Designing an antibody Fv against the arsenical resistance operon repressor

The target is the arsenical resistance operon repressor from Alcaligenaceae: MEKKEAVTKFDALASELRLDIVKLLVQFGEDGLVAGEMSSQLDIPPTNLSFHLKTLTHAGLVYVEQEGRYQRYRANTSALMGLVEYLMEKCCDKQTKAKTGLC

The starting Fv, with heavy (H:) and light (L:) chains each numbered sequentially: VH: EVQLQQSGPELVKPGASVKISCKASGYTFTGHFMNWVKQSPEKSLEWIGEMDPGNGKTTYNQNFKAKATLTVDQSSSTAYMQLKSLTSEDSAVYYCARLFYDEDVPDLLGMGVWGTGTTVTVSS VL: DIQMTQSPASLSASVGATVTITCRTSENIFNMLAWYQQRQGKSPQLLVYAASILEDGVPSRFSGSGSGTQYSLKINSLQSEDVARYYCQHDYKPPFTFGGGTQLEIK

Here is the predicted structure of the unmutated complex.
Amino acid sequence: MEKKEAVTKFDALASELRLDIVKLLVQFGEDGLVAGEMSSQLDIPPTNLSFHLKTLTHAGLVYVEQEGRYQRYRANTSALMGLVEYLMEKCCDKQTKAKTGLC
Amino acid sequence: EVQLQQSGPELVKPGASVKISCKASGYTFTGHFMNWVKQSPEKSLEWIGEMDPGNGKTTYNQNFKAKATLTVDQSSSTAYMQLKSLTSEDSAVYYCARLFYDEDVPDLLGMGVWGTGTTVTVSS
Amino acid sequence: DIQMTQSPASLSASVGATVTITCRTSENIFNMLAWYQQRQGKSPQLLVYAASILEDGVPSRFSGSGSGTQYSLKINSLQSEDVARYYCQHDYKPPFTFGGGTQLEIK
């Protein structure tokens, strides 16, 4: 994952509401959720939700599939793990003493 | 003005087939799902199925899968429903109905425009 | 299939009254519910979608509410023109079933 891509994804996560959306979709895994389910569970207006879903989709943090009359959203867990890996790349690389734990 | 004009009443014998038309006007036909609904003489409503007129993909109520066939003619902006092997239980008013759909807000759904209705009477 | 239990089956009230029709669902439908009005001899017309949003042109005396498995249509200041049959329908997952309907009359 390149720095520019990582910045785009972190920028998309810099919202309390978009964090809530992503974490909710992570909980549902491959089953995903339709937008009505998310709107109801998060108690946010459908128009507001739609705007945030477009931002997350454009950043590649969620993806959508057409399912009849609905669009079903899923978290892109590979992309989310890529962000964690990007931040933790070379974890403790410059450490000169033995360390137990975090890395 | 958005309108759905259905074909006229049908009086048919048991075992026959009927094809109901629903001509759409006033909107982009391929932009909205078309639904079909049965209203019994007892006034109950049953969802029959829906079609995406852009690609022909259909979703049926399982109870109607052997009974109904949904098709479209994009060039004439007309949806069709064929009912086969008719019995007295199929005597009803049949409606087409256009799904309200905003691509920017896909959760806001409802059948916002209904056809004029087609009465089918199956008599022995 | 999601079952839609609509009550009452019939309702009679005076002009100016407030009436409420209820729709109970067999599972959570996440506010994905519509209300329809059908006047005698006419096609159904959409009143409310997404449980609480009024369709354009619907008088503000109509309102929808509810969540989870229980939803209501409320009519304030009942008018003679409100004599009709009312239906709820979910739009959560196929088949998209209707309630049994409520016949509203003026007494």

All structures and effects on binding are computed estimates, and none has been tested experimentally.

Could H:P106T, H:L108V and L:N31P together weaken the interaction with the target?

Prediction: Yes, they likely weaken it, and the starting design remains the incumbent. In CDR-H3, H:P106 grazes target S50 and H:L108 rests against target P46, while L:N31 in CDR-L1 has no stable contact. The mutant cannot be placed reliably. Removing one proline and adding another may reshape both loops.

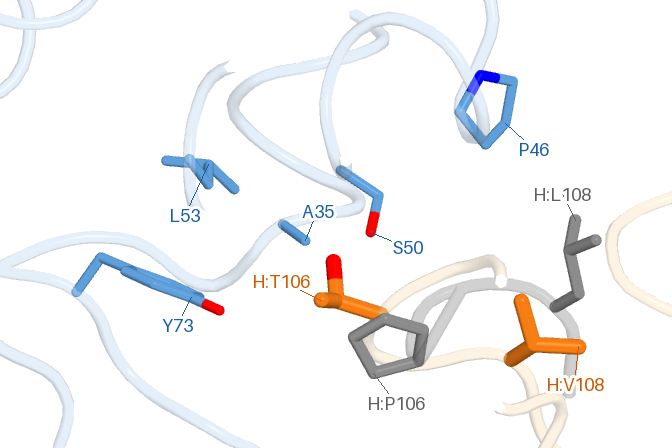
H:P106T and H:L108V near target P46 and S50, with old side chains gray, new ones orange and target residues blue. Each close-up shows one of several predicted models, with close polar atoms joined by dashes; the text follows the consensus of the predictions, so the two can differ.

Is the combination of H:N55S, H:L99D and L:D91S an upgrade?

Prediction: No, a modelled downgrade. H:N55 makes no lasting contact, but H:L99 lies against target R69, and L:D91 in CDR-L3 has a backbone hydrogen bond with target Y70. The mutant's binding mode is uncertain. Although aspartate complements arginine in charge, burying it in place of leucine may be costly.

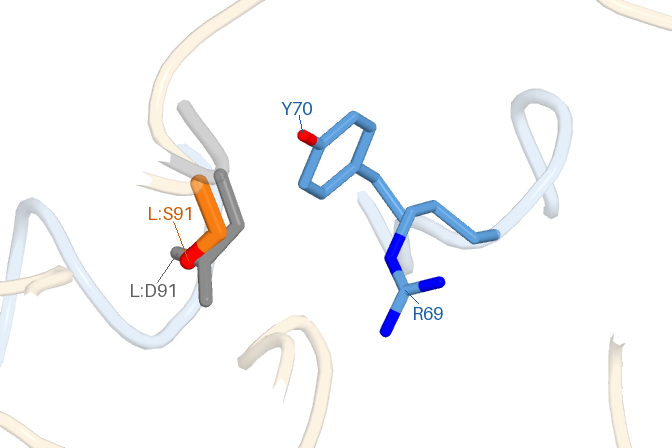
L:D91S with target R69 and Y70.

What happens to binding when the binder carries H:D107S?

Prediction: Binding probably stays level, so the incumbent keeps aspartate. Either side chain at this CDR-H3 position sits against target A35, suggesting that the charge is dispensable here. H:D104 gains a backbone hydrogen bond to target K54 and H:V105 reaches target S50, without net benefit.

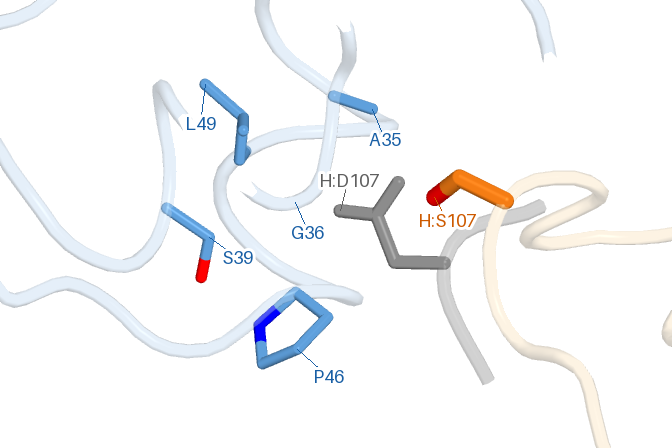
H:D107S with target A35, G36 and P46.

Is it correct to say that the L:F30M, L:Y92W, L:F96L mutant outperforms the incumbent?

Prediction: Incorrect; it is expected to underperform. In the incumbent, L:F30 covers target E37, S40 and Q41, L:Y92 hydrogen-bonds to target E37 and Y70, and L:F96 meets target R69 and Y70. Changing these aromatic shapes together may spoil the fit, though no dependable structure shows how.

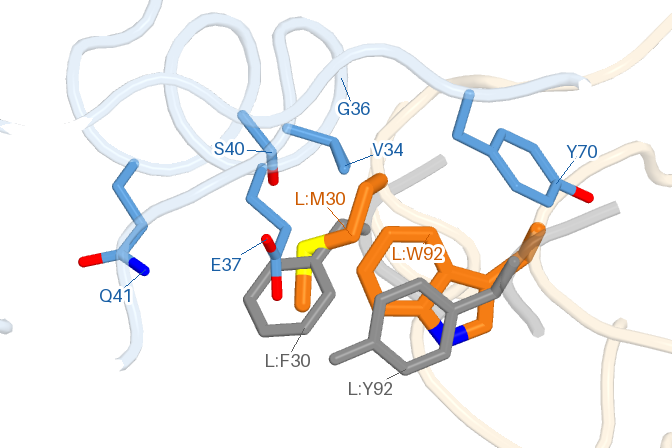
L:F30M and L:Y92W with target E37, S40, Q41 and Y70.

How would you characterise the impact of H:N35Y, H:V105L and H:D107T on the bound state?

Prediction: The modelled bound state is strongly destabilised. H:N35 in CDR-H1 originally hydrogen-bonds to target R69, H:V105 contacts target P46 and T47, and H:D107 contacts target A35. A bulky tyrosine might crowd the arginine, but the new contacts are unresolved and no single substitution can be blamed.

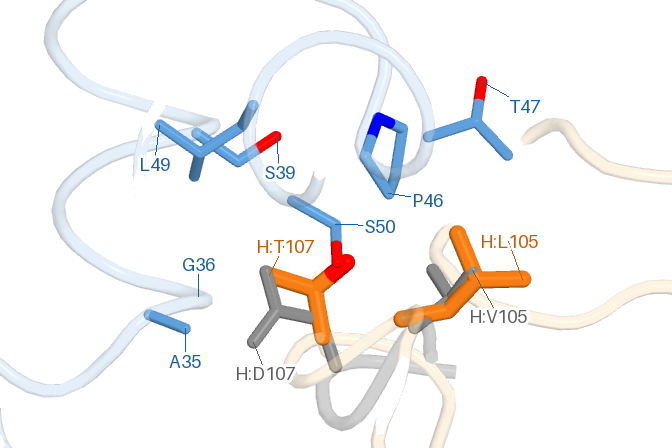
H:D107T and H:V105L with target A35, P46 and T47.

Is L:Y92H deleterious to binding?

Prediction: No, it is predicted to be neutral, and tyrosine stays. Histidine preserves the hydrogen bond to target E37 and the backbone hydrogen bond with target Y70, giving up only the packing against E37. The polar contacts therefore seem to matter more than ring size.

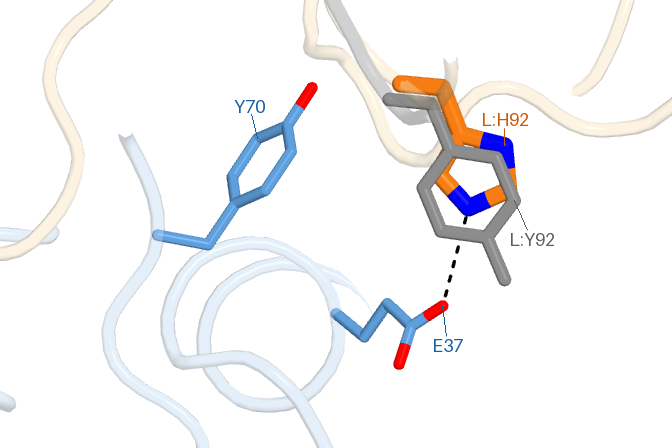
L:Y92H with target E37 and Y70.

Could H:L99A weaken the interaction with the target?

Prediction: Yes, it likely weakens it greatly. This leucine at the base of CDR-H3 presses against target R69, and with alanine no convincing complex emerges. Arginine has a hydrocarbon stem as well as a charged tip, and a methyl group is probably too short to support it.

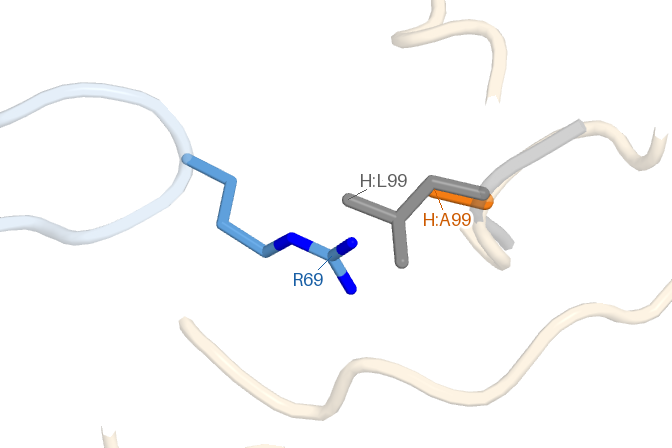
H:L99A with target R69.

Is the combination of H:F100H, H:L108F and L:F30V an upgrade?

Prediction: Yes, a computed upgrade, and this mutant becomes the incumbent. Where H:L108 touches target P46, H:F108 instead lies against target R69 and bonds to it backbone to backbone. The smaller L:V30 keeps target E37 and S40 while trading Q41 for G36. Neither H:F100 nor H:H100 makes steady contact.

Elsewhere, H:P106 settles against target A35 and S50, H:D107 leaves A35, and H:F33 and H:E50 lose their packing with target R69. A repositioned CDR-H3 may explain the gain, but the substitutions' contributions cannot be separated.

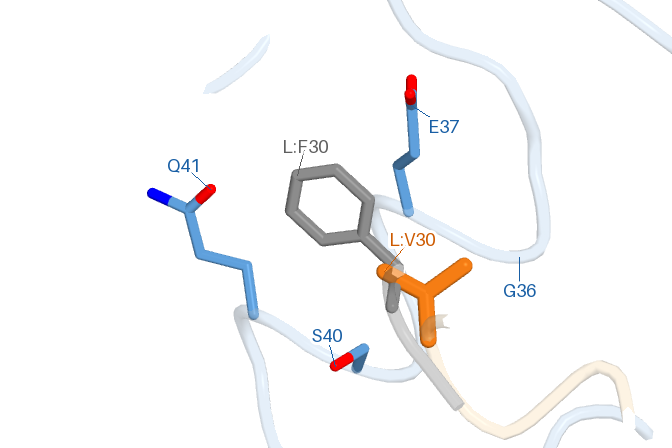
L:F30V with target G36, E37, S40 and Q41.

What happens to binding when the incumbent carries H:F108W?

Prediction: Binding probably improves, and tryptophan is carried forward. It retains phenylalanine's packing and main-chain hydrogen bond with target R69, while H:F33 regains its contact with that arginine. Since the position's own contacts are unchanged, the benefit may come indirectly from a snugger fit around R69.

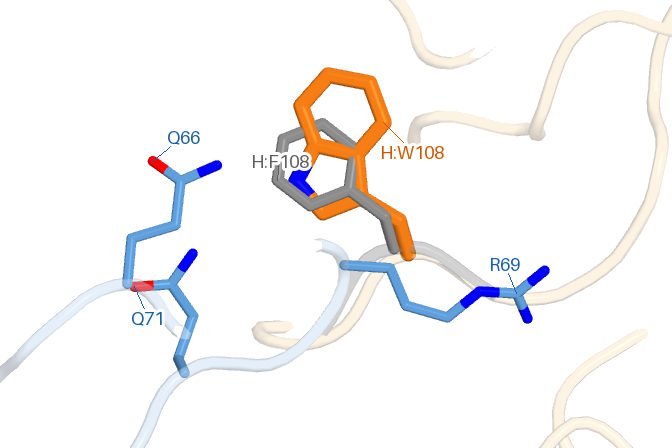
H:F108W with target Q66, R69 and Q71.

Is it correct to say that the H:F33W, H:D104S, L:F96T mutant outperforms the incumbent?

Prediction: Incorrect; it should underperform. H:W33 still covers target G68 and R69, and L:T96 still meets R69. H:S104 forms a backbone hydrogen bond with target S50, which aspartate only brushes, and H:N35 and H:E50 add hydrogen bonds to R69. However, H:P106 loses target A35, S50 and Q71, which may outweigh those additions.

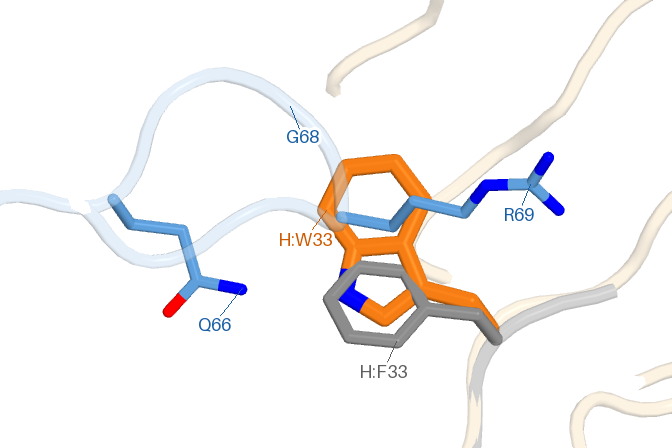
H:F33W with target Q66, G68 and R69, the old binder overlaid on the new pose.

How would you characterise the impact of H:D107F, L:V30A and L:D91G on the bound state?

Prediction: It is expected to be severely destabilised. In this incumbent, H:D107 hydrogen-bonds to the backbone of target G36 and Q71, L:D91 forms a salt bridge with target R69, and L:V30 rests on target G36, E37 and S40. The mutant has no trustworthy placement, but phenylalanine and glycine cannot reproduce carboxylate interactions, and alanine offers less packing surface.

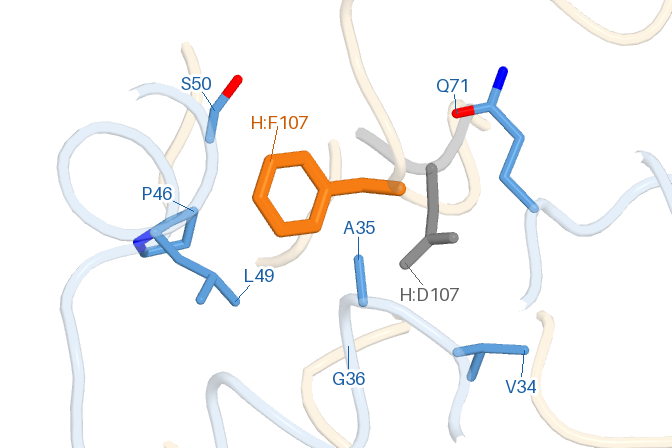
H:D107F with target A35, G36 and Q71.

Is L:V30R deleterious to binding?

Prediction: Yes, it is likely deleterious. Arginine keeps valine's contacts with target E37 and S40 but loses G36, and forms no salt bridge with E37. L:Y92 also stops packing against E37, although H:E103 gains a backbone hydrogen bond to target K54. A compact side chain seems to fit this helical surface better than a long, charged one.

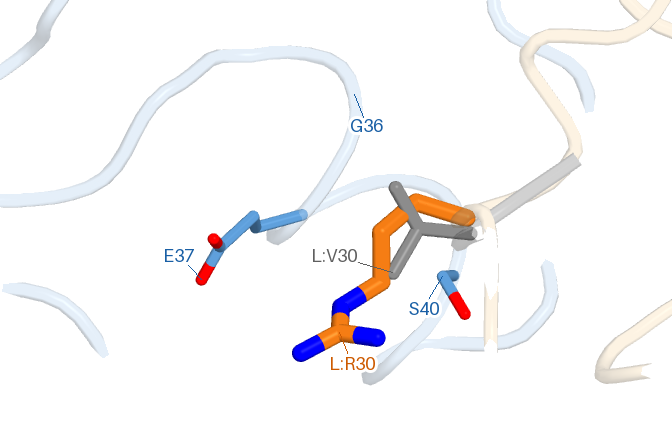
L:V30R with target G36, E37 and S40.

Could H:L99E, H:D104T and H:W108Y together weaken the interaction?

Prediction: Yes, probably by a wide margin. H:L99 and H:W108 both flank target R69 in the incumbent, while H:D104 only skims target P46, T47 and S50. The new contacts cannot be assigned with confidence. Losing the leucine is a plausible cause, given the result for H:L99A alone.

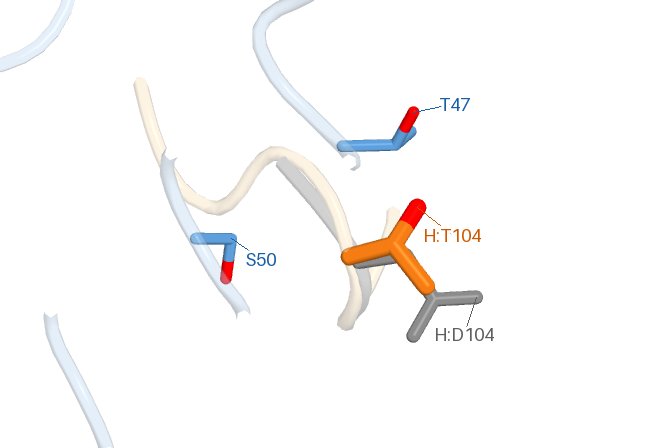
H:D104T with target T47 and S50, the mutant overlaid on the earlier design's pose.

Is the combination of H:D104T, L:D91E and L:Y92F an upgrade?

Prediction: No, a large predicted downgrade. L:E91 preserves the salt bridge to target R69, and H:T104 adds a backbone hydrogen bond with target S50. But L:F92, lacking tyrosine's hydroxyl, loses both its hydrogen bond and its packing with target E37. H:P106 also leaves target A35 and S50, and H:D107 releases target G36, so the cost may be spread across both chains.

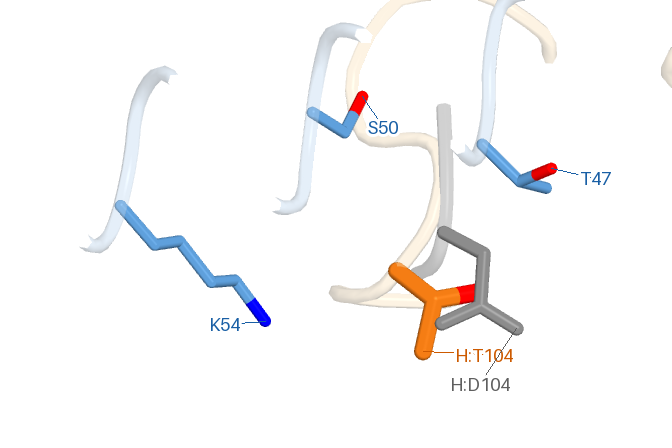
H:D104T with target T47, S50 and K54.

What happens to binding when the binder carries H:D104N, H:P106A and H:W108N?

Prediction: Binding probably improves, making this mutant the incumbent. H:N104 stays as peripheral as the aspartate it replaces. H:A106 keeps target Q71 but gives up A35 and S50, and H:N108 keeps the main-chain hydrogen bond to target R69 without tryptophan's packing. These contacts do not explain the gain, though they suggest that the aromatic ring is dispensable in this setting.

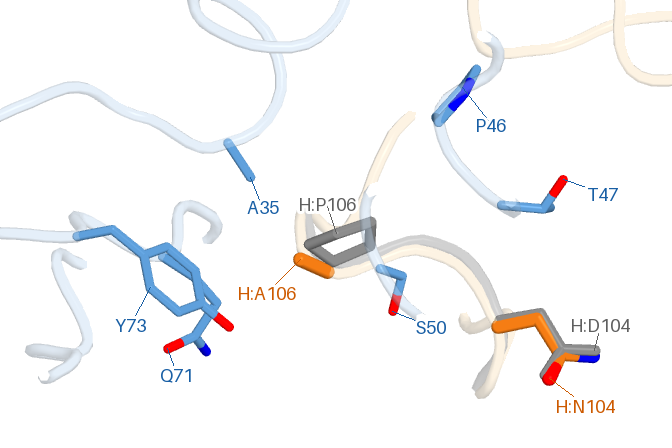
H:P106A and H:D104N with target A35, T47, S50 and Q71.

Is it correct to say that the H:F33S, H:N104H, L:D91Y mutant outperforms the incumbent?

Prediction: Incorrect; it is expected to fall far short. H:N104 has only glancing contacts, but H:F33 covers target G68 and R69, and L:D91 pairs with that arginine's charge. Removing both the ring and the carboxylate probably undermines the arginine's pocket, although the mutant's arrangement remains uncertain.

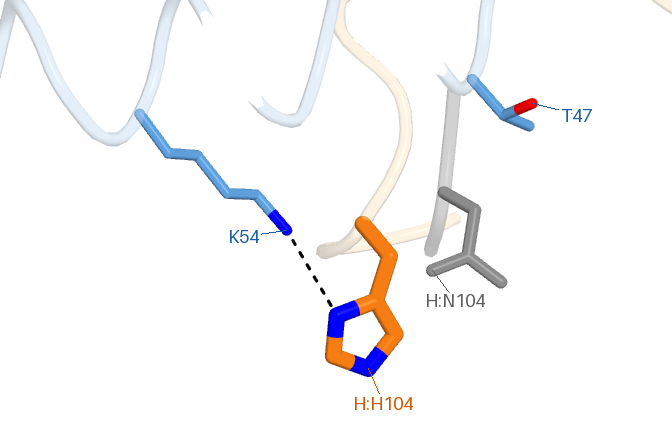
H:N104H with target T47 and K54.

How would you characterise the impact of H:V105T, H:A106E and L:D91S on the bound state?

Prediction: The computed bound state is greatly destabilised. H:T105 sits more firmly against target P46 and T47, and H:E106 exchanges target Q71 for a salt bridge with K54. Meanwhile, L:S91 offers target R69 a hydrogen bond in place of a salt bridge. H:N108 loses its bond to R69, L:Y92 its bond to target E37, and H:D107 its packing with target Y70. A new charge pair at the edge apparently cannot repay these central losses.

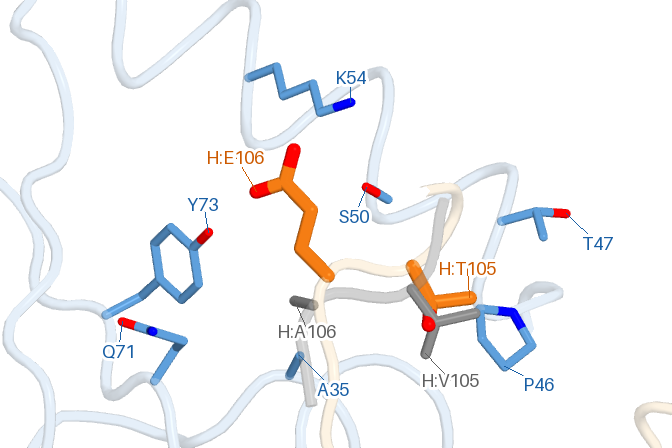
H:A106E and H:V105T with target P46, T47, K54 and Q71.

Is the combination of H:A106P, L:V30F and L:F96P deleterious to binding?

Prediction: Yes, it is likely to be highly deleterious. H:P106 moves from target Q71 to A35, P46, S50 and L53, L:F30 loses target G36, and L:P96 scarcely reaches target R69. H:N35 and H:E50 gain contacts with R69, but H:N108 loses its main-chain bond there, and H:D107 trades target Y70 and Q71 for A35. The shift of CDR-H3 and the missing L:F96 ring may both contribute.

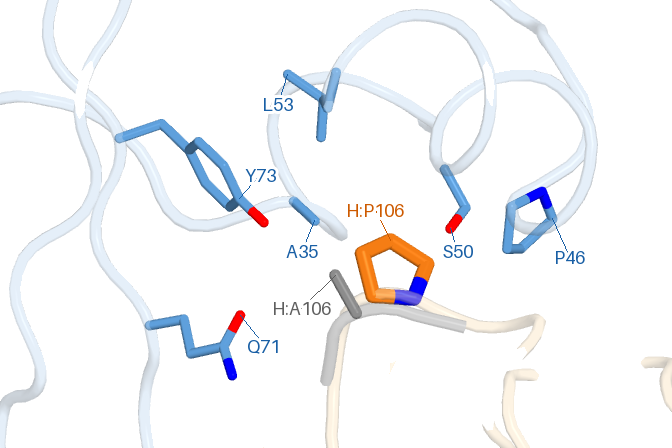
H:A106P with target A35, P46, S50, L53 and Q71.

The best design overall carries H:F100H, H:D104N, H:P106A, H:L108N and L:F30V relative to the start. It is predicted to bind far better, and its interface is modelled with confidence.

Its sequence is: VH: EVQLQQSGPELVKPGASVKISCKASGYTFTGHFMNWVKQSPEKSLEWIGEMDPGNGKTTYNQNFKAKATLTVDQSSSTAYMQLKSLTSEDSAVYYCARLHYDENVADNLGMGVWGTGTTVTVSS VL: DIQMTQSPASLSASVGATVTITCRTSENIVNMLAWYQQRQGKSPQLLVYAASILEDGVPSRFSGSGSGTQYSLKINSLQSEDVARYYCQHDYKPPFTFGGGTQLEIK

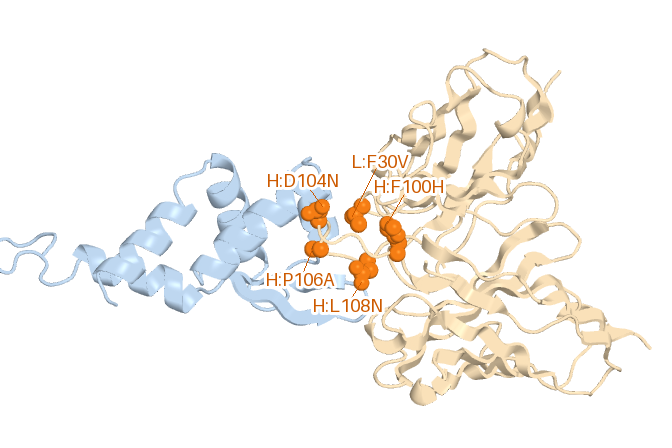
The final complex, with the target pale blue, the binder pale orange and side chains that differ from the start as orange spheres.

The predictions favour a binder that surrounds target R69 with both nonpolar surface and negative charge. H:F33, H:L99 and L:F96 supply the packing, while H:E50 and L:D91 supply salt bridges. The evidence is clearest for leucine at H:99, since H:E50 is never varied and the others change only in combinations. At H:108, phenylalanine, tryptophan and asparagine all appear in improved designs, sharing a main-chain hydrogen bond to R69.

Around this centre, the models favour backbone hydrogen bonds from L:91 and L:92 to target Y70, a donor such as tyrosine or histidine at L:92 for target E37, and compact valine at L:30 against target G36, E37 and S40. L:M32 covers target G36 and Y70, and the small H:A106 meets target Q71. H:D107 bonds to the backbone of G36 and Q71, although serine does about as well in the starting design.

The predictions argue against shortening or charging H:L99, placing arginine at L:30, and combinations that replace L:D91 or L:F96 or remove the donor at L:92. Extra contacts near target P46, T47, S50 and K54 appear to be a poor trade whenever they loosen the hold on target E37 and the stretch from R69 to Q71.